# Nanobody design against a Streptomyces DeoR-like helix-turn-helix domain-containing protein

Target sequence: MPEQITRRGWLLLAIQGEPGPISTGRAEQLLATTPWSCHRNTARKDLRALHRRGLLRAVEANGRRTYTPTITGGGAG

Starting nanobody, numbered sequentially along the chain: QVQLQESGGGLVQAGGSLRLSCAVSGITSSDYNMYWYRQAPGKQRELVAIIIIGVGTFYADSAKGRFTISRDNTKNTVYLQMDNLKPEDTAVYYCNAESNGLDYWGQGTQVTVSS

Backbone model:
């Protein structure tokens, strides 16, 4: 079977490639480059789900919530 | 009926190694993102390692370079190889299978690393 990548799995990979913390707005921009159909709240829900599972750490500054990965890719370490 | 059953935990000296197993039944593990979490007494559960379908493996900073997650699809089993263990790795380790918000948890296996 071909490998299946989910929208949230793709987003996590994209976040790993970002130079700094991710806002909801930046996540919306990243998802907009994909063929997935997204609601206006999709990015926020995806980020919250990834955070809830421990894949992202939340950073609060100036009333703004951003996220950074808690994990790094690497295969064998 | 879905079951995730962890094994391979125990008491080990610092610097030692353990391999944890998560035997999966009732689902095909390769259809799920597979996680290892751990929880030490009085602390929040933390992510250790994950296999993301179609992407690969990822590790928490505390695990990278020492732990390796893998999957044997012929045995429907997920492993966590833990090398160079430290006392701060002492915790109950949990296996988790997740797809699109649906998830299943194992009961956990105790790992104790003595100094």
């Amino acid at each position: 079977m071909p490998e299946q990548i989910t929208r949230r799995g793709w987003l996590l990979l994209a976040i790993q490639g970002e130079p700094g913390p991710i806002s909801t707005g930046r996540a919306e921009q990243l998802l907009a480059t994909t063929p997935w159909s997204c609601h206006r709240n999709t990015a926020r829900k995806d980020l919250r789900a990834l955070h809830r599972r421990g894949l992202l750490r939340a950073v609060e500054a100036n009333g703004r919530r951003t996220y950074t990965p808690t994990i790094t890719g690497g295969g064998a370490g | 009926q879905v079951q995730l059953q962890e094994s391979g935990g125990g008491l080990v000296q610092a610097g030692g190694s353990l391999r944890l197993s998560c035997a999966v039944s009732g689902i095909t593990s390769s259809d799920y993102n597979m996680y290892w979490y751990r929880q030490a007494p009085g602390k929040q559960r933390e992510l250790v390692a994950i296999i993301i379908i179609g992407v690969g493996t990822f590790y928490a900073d505390s695990a990278k370079g020492r732990f390796t997650i893998s999957r044997d699809n012929t045995k429907n089993t997920v492993y966590l190889q833990m090398d160079n263990l430290k006392p701060e790795d002492t915790a109950v380790y949990y296996c988790n299978a997740e797809s699109n918000g649906l998830d299943y948890w194992g009961q956990g296996t105790q790992v104790t690393v003595s100094s």

All structures and binding effects below come from computation rather than experiment.

## 1. I50->V and I52->F

Together, the CDR2 replacements I50->V and I52->F are expected to enhance affinity. The starting nanobody has no reliable placement on the target, whereas F52 now rests against target G9, L12 and L55, and V50 grazes target L55. The ring plausibly fills space left open by the glycine, though either replacement could contribute. This candidate becomes the incumbent.

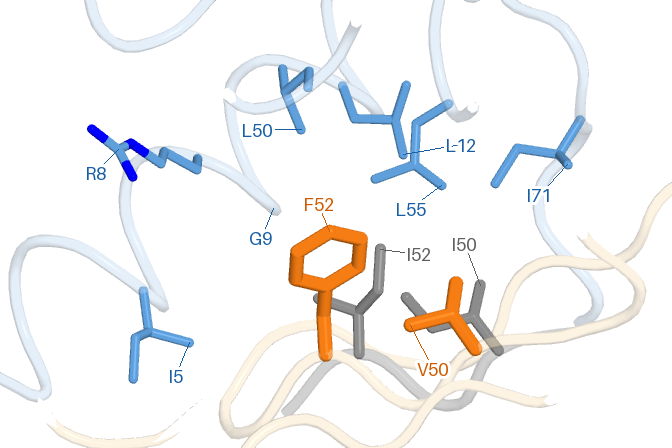
I52->F and I50->V near target G9, L12 and L55, with old side chains gray, new ones orange and target residues blue. In every panel, a dashed line is a polar contact in that particular model; the discussion ignores those that don't recur across predictions.

## 2. T57->P and F58->H

T57->P with F58->H, both in CDR2, is expected to reduce affinity, and no dependable pose emerges. In the incumbent, T57 forms a backbone hydrogen bond with target G74, while F58 lies among target L12, L13, Q16 and I71 to G73. Proline lacks a backbone NH and histidine is more polar than phenylalanine, so either could be responsible.

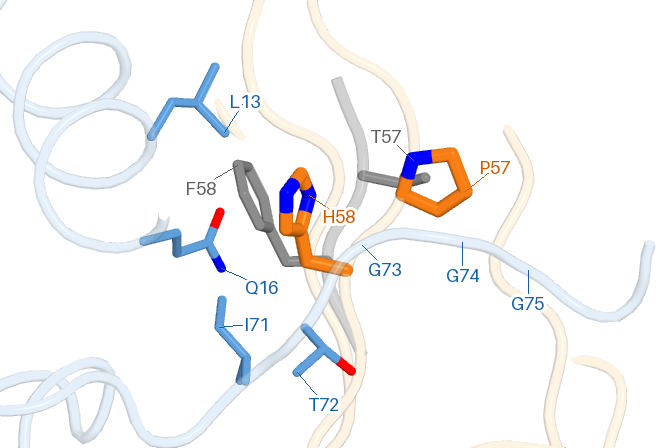
F58->H and T57->P beside target L13, Q16 and I71 to G75.

## 3. F52->T

A large reduction in affinity is expected from F52->T alone. With the ring gone from target G9, L12 and L55, the nanobody has no clear placement. Threonine is probably too short and polar to cover this patch.

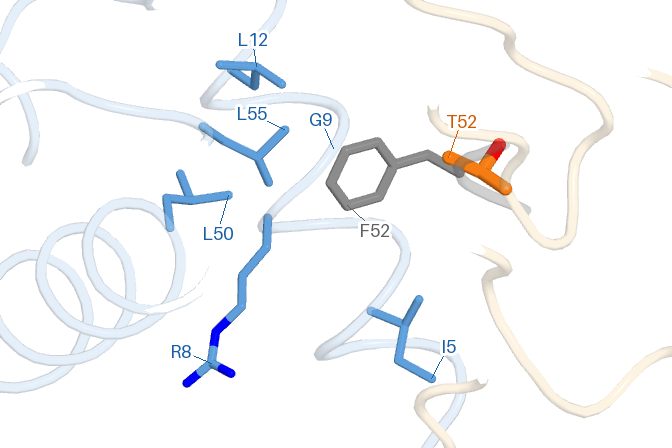
F52->T, overlaid on the earlier design's pose, with target G9, L12 and L55.

## 4. D31->N and G54->M

Combining D31->N in CDR1 with G54->M in CDR2 is expected to enhance affinity. D31 packs on target P2, whereas N31 only brushes target I5. M54 lightly touches target T6, where glycine has no stable contact. Binder E98 also gains packing on target I5, while K64 loses its hydrogen bond to target T72. These small shifts do not clearly explain the gain. Both replacements carry forward.

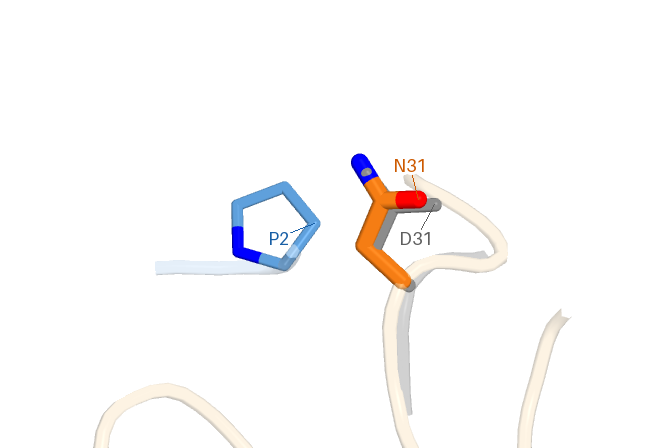
D31->N next to target P2.

## 5. F52->L

F52->L is expected to leave affinity about the same. Leucine only skims target G9 and L12, without the ring's packing on target L55. Elsewhere, binder N33 and F58 lose some packing, but Y59 reaches target G74 and K64 hydrogen-bonds to target T72 and G73, which may compensate. The incumbent keeps F52.

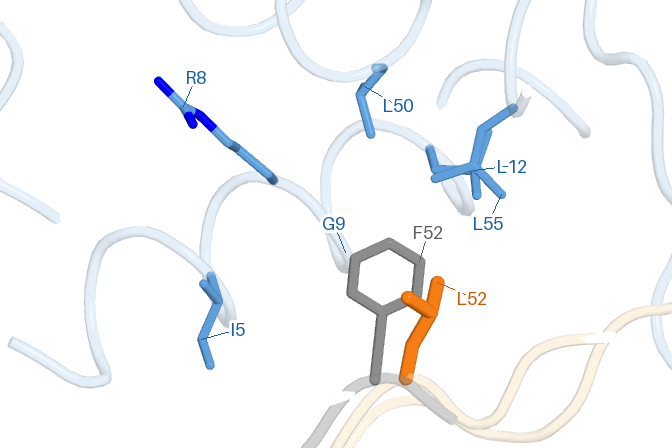
F52->L among target G9, L12 and L55.

## 6. F52->Q and N100->I

Pairing F52->Q with N100->I in CDR3 is expected to reduce affinity sharply. Of the ring's contacts, Q52 retains only target L12. Position 100 trades a hydrogen bond to the target M1 backbone for packing on target P2. A polar amide probably suits the leucine patch poorly, but the two effects cannot be separated.

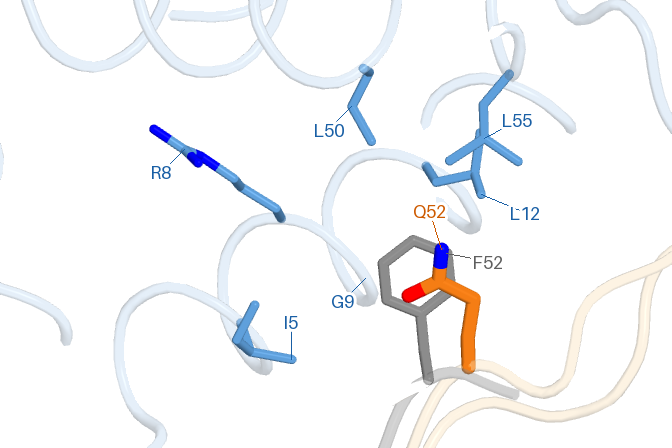
F52->Q facing target G9, L12 and L55.

## 7. F52->L and G101->D

With F52->L and the CDR3 replacement G101->D, affinity is expected to fall. L52 grazes target L12 and L55, and D101 loses the glycine's faint contact with target Q4. The pose shifts, bringing binder N31 onto target E3 and Q4 and taking F58 off target L12 and L13. Since F52->L alone is roughly neutral, suspicion falls on the aspartate or the combination.

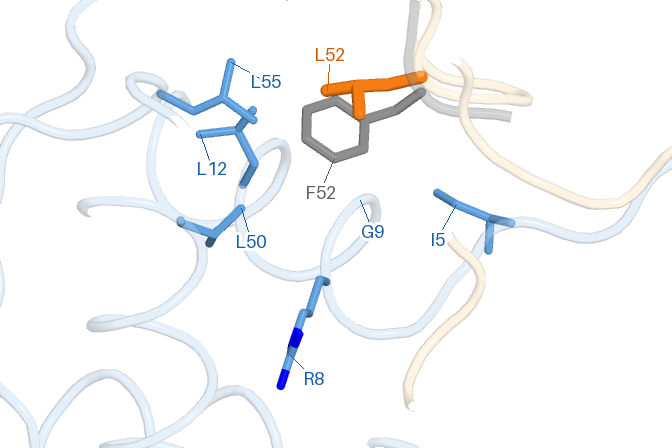
F52->L with target G9, L12 and L55 nearby.

## 8. I53->L and F58->Y

The CDR2 pair I53->L and F58->Y is expected to reduce affinity greatly. I53 packs on target I5, but L53 merely brushes target I5 and T6. Y58 keeps target L12, Q16, I71 and G73 while losing L13, T72 and G74. Looser packing at both positions seems to outweigh a new N33 hydrogen bond to the target I5 backbone and an E98 salt bridge to target R8.

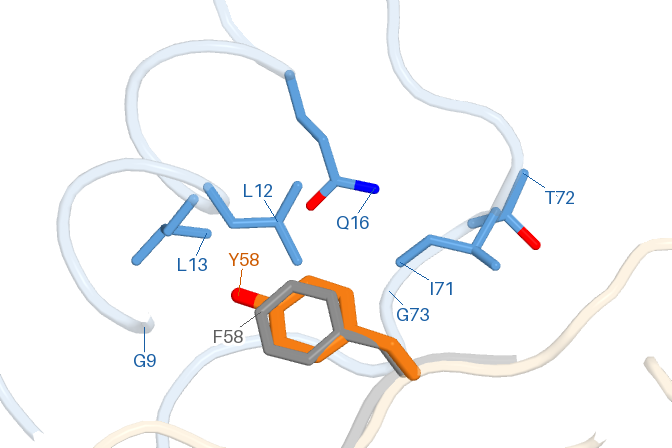
F58->Y near target L12, L13, Q16 and I71.

## 9. N96->M

On its own, N96->M in CDR3 is expected to enhance affinity. Asparagine hydrogen-bonds to target R53, whereas methionine packs against it, and binder K64 regains its bond to target T72. Arginine has a long nonpolar stem, and covering it may be worth more than the lost hydrogen bond. M96 joins the incumbent.

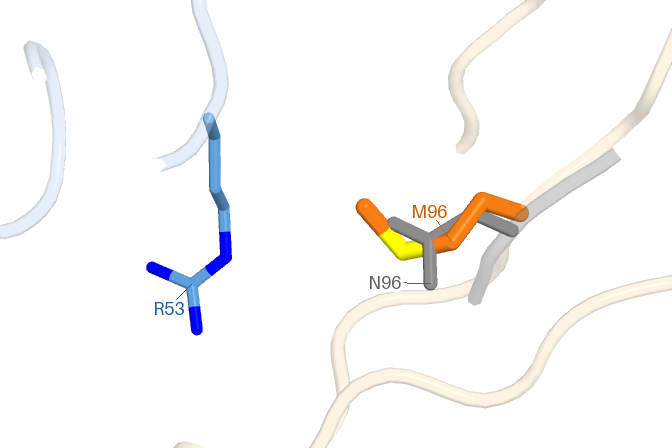
N96->M against target R53.

## 10. D103->S

Affinity is expected to drop with D103->S in CDR3. Aspartate packs on target R53 and forms a salt bridge with it, while serine offers only a hydrogen bond. Binder L47 also leaves target I71. The missing negative charge is a likely cause.

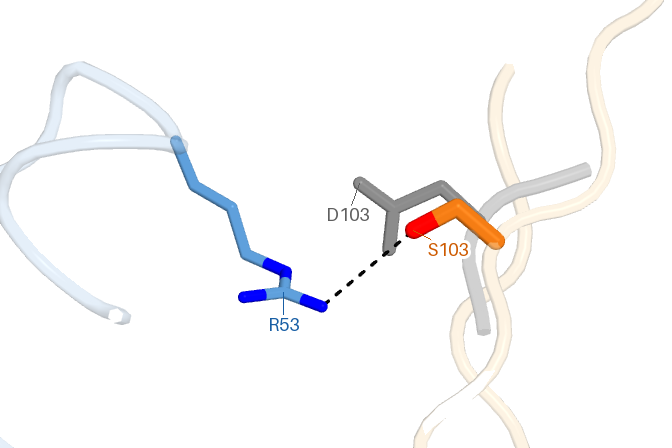
D103->S beside target R53.

## 11. F58->Y and Y59->R

F58->Y with Y59->R in CDR2 is expected to reduce affinity substantially. Y58 adds a hydrogen bond to target Q16 but gives up target L13 and T72. R59 preserves the backbone hydrogen bond with target T72. Binder V50 and D61 gain contacts, while L47 loses target I71 and K64 loses target T72. This mixed exchange does not readily account for so large an effect.

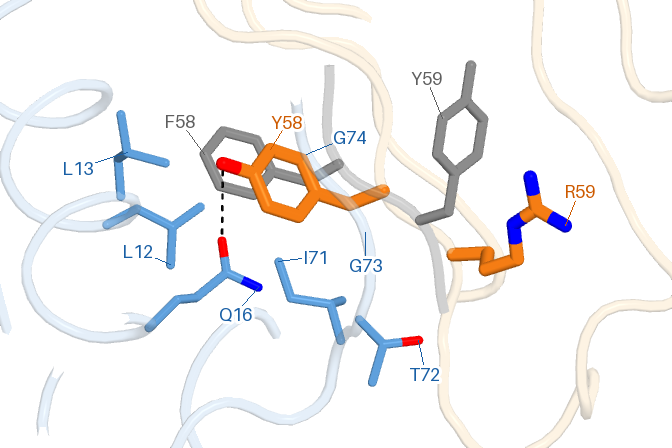
F58->Y and Y59->R along target L12, Q16 and I71 to G74.

## 12. Y35->W

The CDR1 replacement Y35->W is expected to reduce affinity. Both rings pack on target R53 and L55, but with tryptophan, binder L47 loses target I71, and F58 and K64 lose target T72. The bulkier ring may push these neighbors out of place.

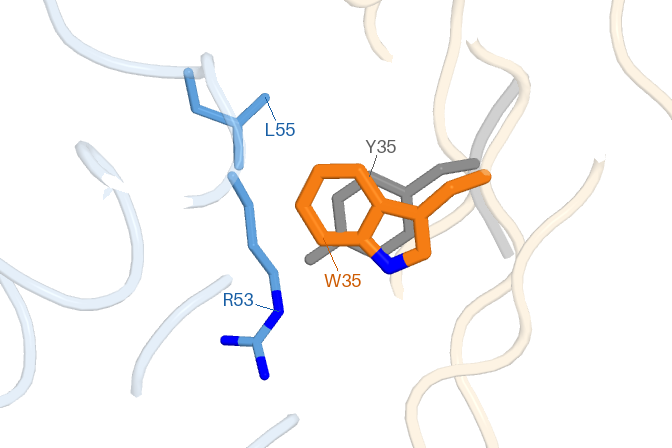
Y35->W at target R53 and L55.

## 13. D103->N

Reduced affinity is expected for D103->N. The salt bridge and packing with target R53 give way to a hydrogen bond. New polar contacts from binder N33, T57 and E98 apparently do not make up for this. Asparagine is nearly the same shape as aspartate, so this candidate and the serine one both point to charge.

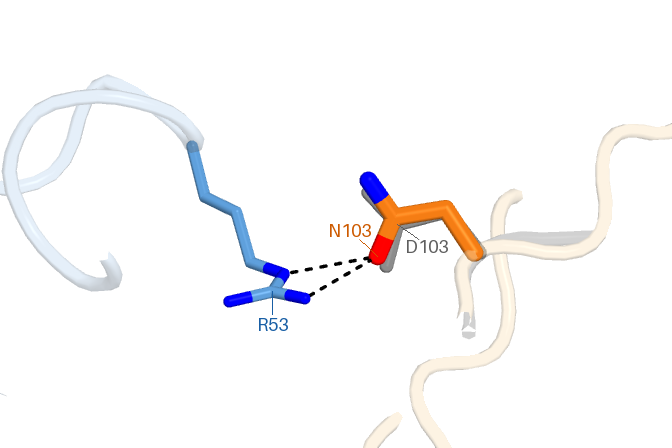
D103->N next to target R53.

## 14. N33->S and E98->P

Making N33->S in CDR1 and E98->P in CDR3 is expected to reduce affinity markedly. N33 packs on target I5, which the shorter serine hardly reaches. P98 still packs on target R53 but loses the salt bridge to it and the contact with target I5. Lost charge, thinner packing and proline's rigidity could all contribute.

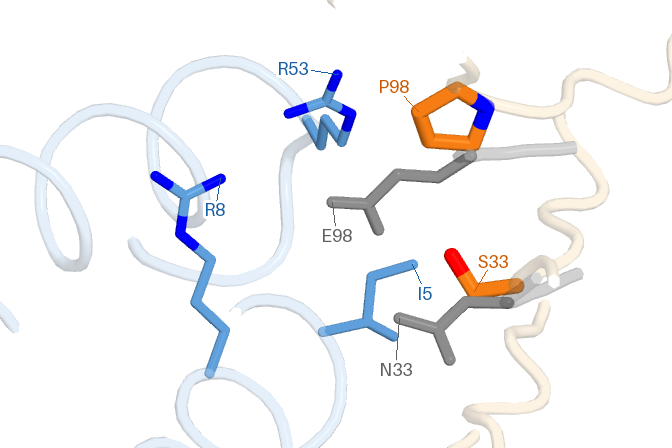
E98->P and N33->S around target I5, R8 and R53.

## 15. I53->V

I53->V is expected to enhance affinity. Valine packs on target I5 just as isoleucine does, and binder N33 gains a hydrogen bond to that residue's backbone. The smaller branched side chain may let the loops settle closer. V53 carries forward in the new incumbent.

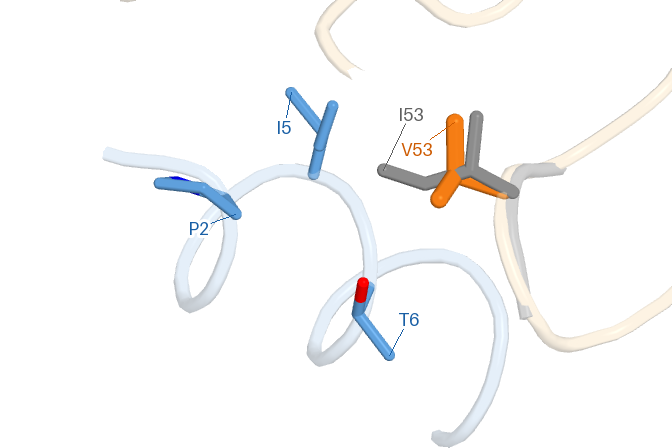
I53->V near target P2, I5 and T6.

## 16. S30->L and E98->A

A steep reduction in affinity is expected when S30->L in CDR1 accompanies E98->A, and the pose becomes uncertain. In the incumbent, S30 only grazes target I5, whereas E98 packs on target I5 and R53 and forms salt bridges with target R8 and R53. Losing the glutamate is the likelier cause, though it is not isolated.

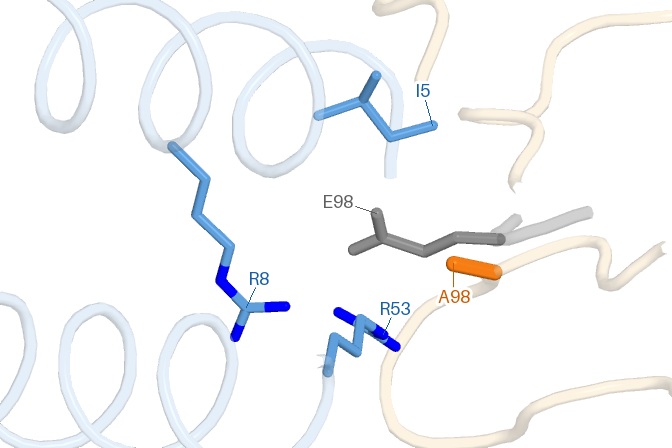
E98->A with target I5, R8 and R53.

## 17. Y35->V and F58->Y

Y35->V plus F58->Y is expected to reduce affinity severely, and no reliable pose remains. Valine probably cannot span target R53 and L55 as Y35 does, and tyrosine adds a hydroxyl where F58 nestles against target L12, L13 and I71. Every Y58 candidate fares much worse than its incumbent, but each carries a second replacement.

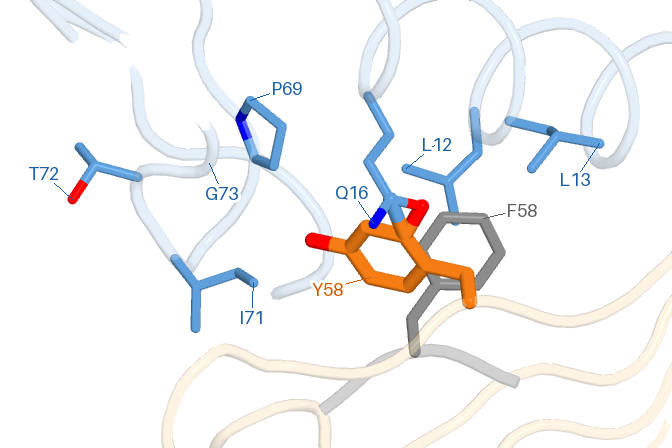
F58->Y beside target L12, L13, Q16 and I71.

## 18. F58->R

By itself, F58->R is expected to reduce affinity greatly. Arginine hydrogen-bonds to target Q16 and still packs along target I71 to G73, but abandons target L12 and L13. Binder L47 also loses target I71, and N33 its bond to target I5. A flexible, charged side chain appears a poor substitute for a ring against these leucines.

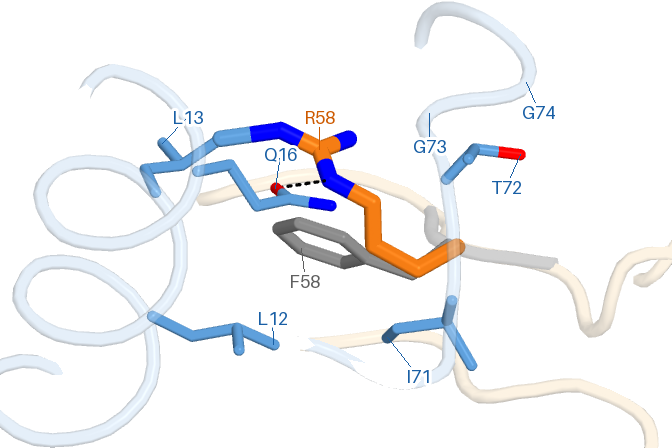
F58->R among target L12, L13, Q16 and I71 to G74.

## The final design

The best design is candidate 15, which carries D31->N, I50->V, I52->F, I53->V, G54->M and N96->M. It is expected to bind far more strongly than the starting nanobody, and its interface is predicted with moderate confidence.

Final sequence: QVQLQESGGGLVQAGGSLRLSCAVSGITSSNYNMYWYRQAPGKQRELVAVIFVMVGTFYADSAKGRFTISRDNTKNTVYLQMDNLKPEDTAVYYCMAESNGLDYWGQGTQVTVSS

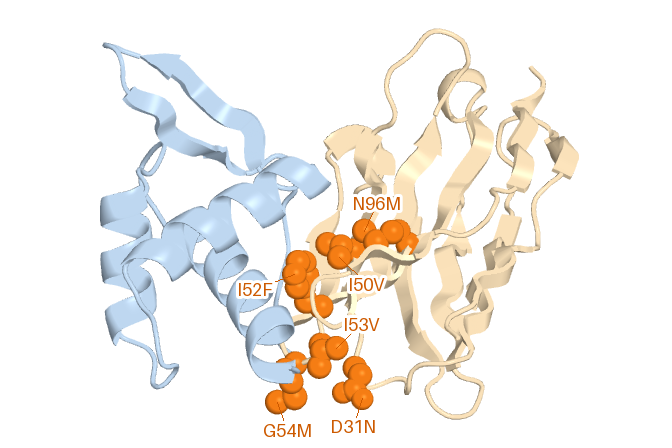
The whole final complex, with the target pale blue, the binder pale orange and side chains that differ from the start as orange spheres.

## What this target wants from a binder

The predictions favor hydrophobic CDR2 side chains against the target's first helix. Binder F58 covers target L12, L13 and the stretch from I71 to G74, and F52 covers target G9, L12 and L55. Leucine is tolerated at position 52. At target I5, valine is preferred to isoleucine at binder position 53, with N33 bonding to the target backbone.

Around target R53, the predictions favor both negative charge and packing. Binder D103 and E98 supply salt bridges, E98 also reaching target R8, while M96, Y35 and framework Y37 pack against R53. Binder T57 and Y59 pair with the backbone of the target's tail, supported by framework L47 and K64.

The clearest things to avoid are threonine at binder position 52, arginine at 58, tryptophan at 35 and a neutral serine or asparagine at 103. Tyrosine or histidine at 58, glutamine at 52 and removal of E98 also look unfavorable, although they appear only alongside other replacements.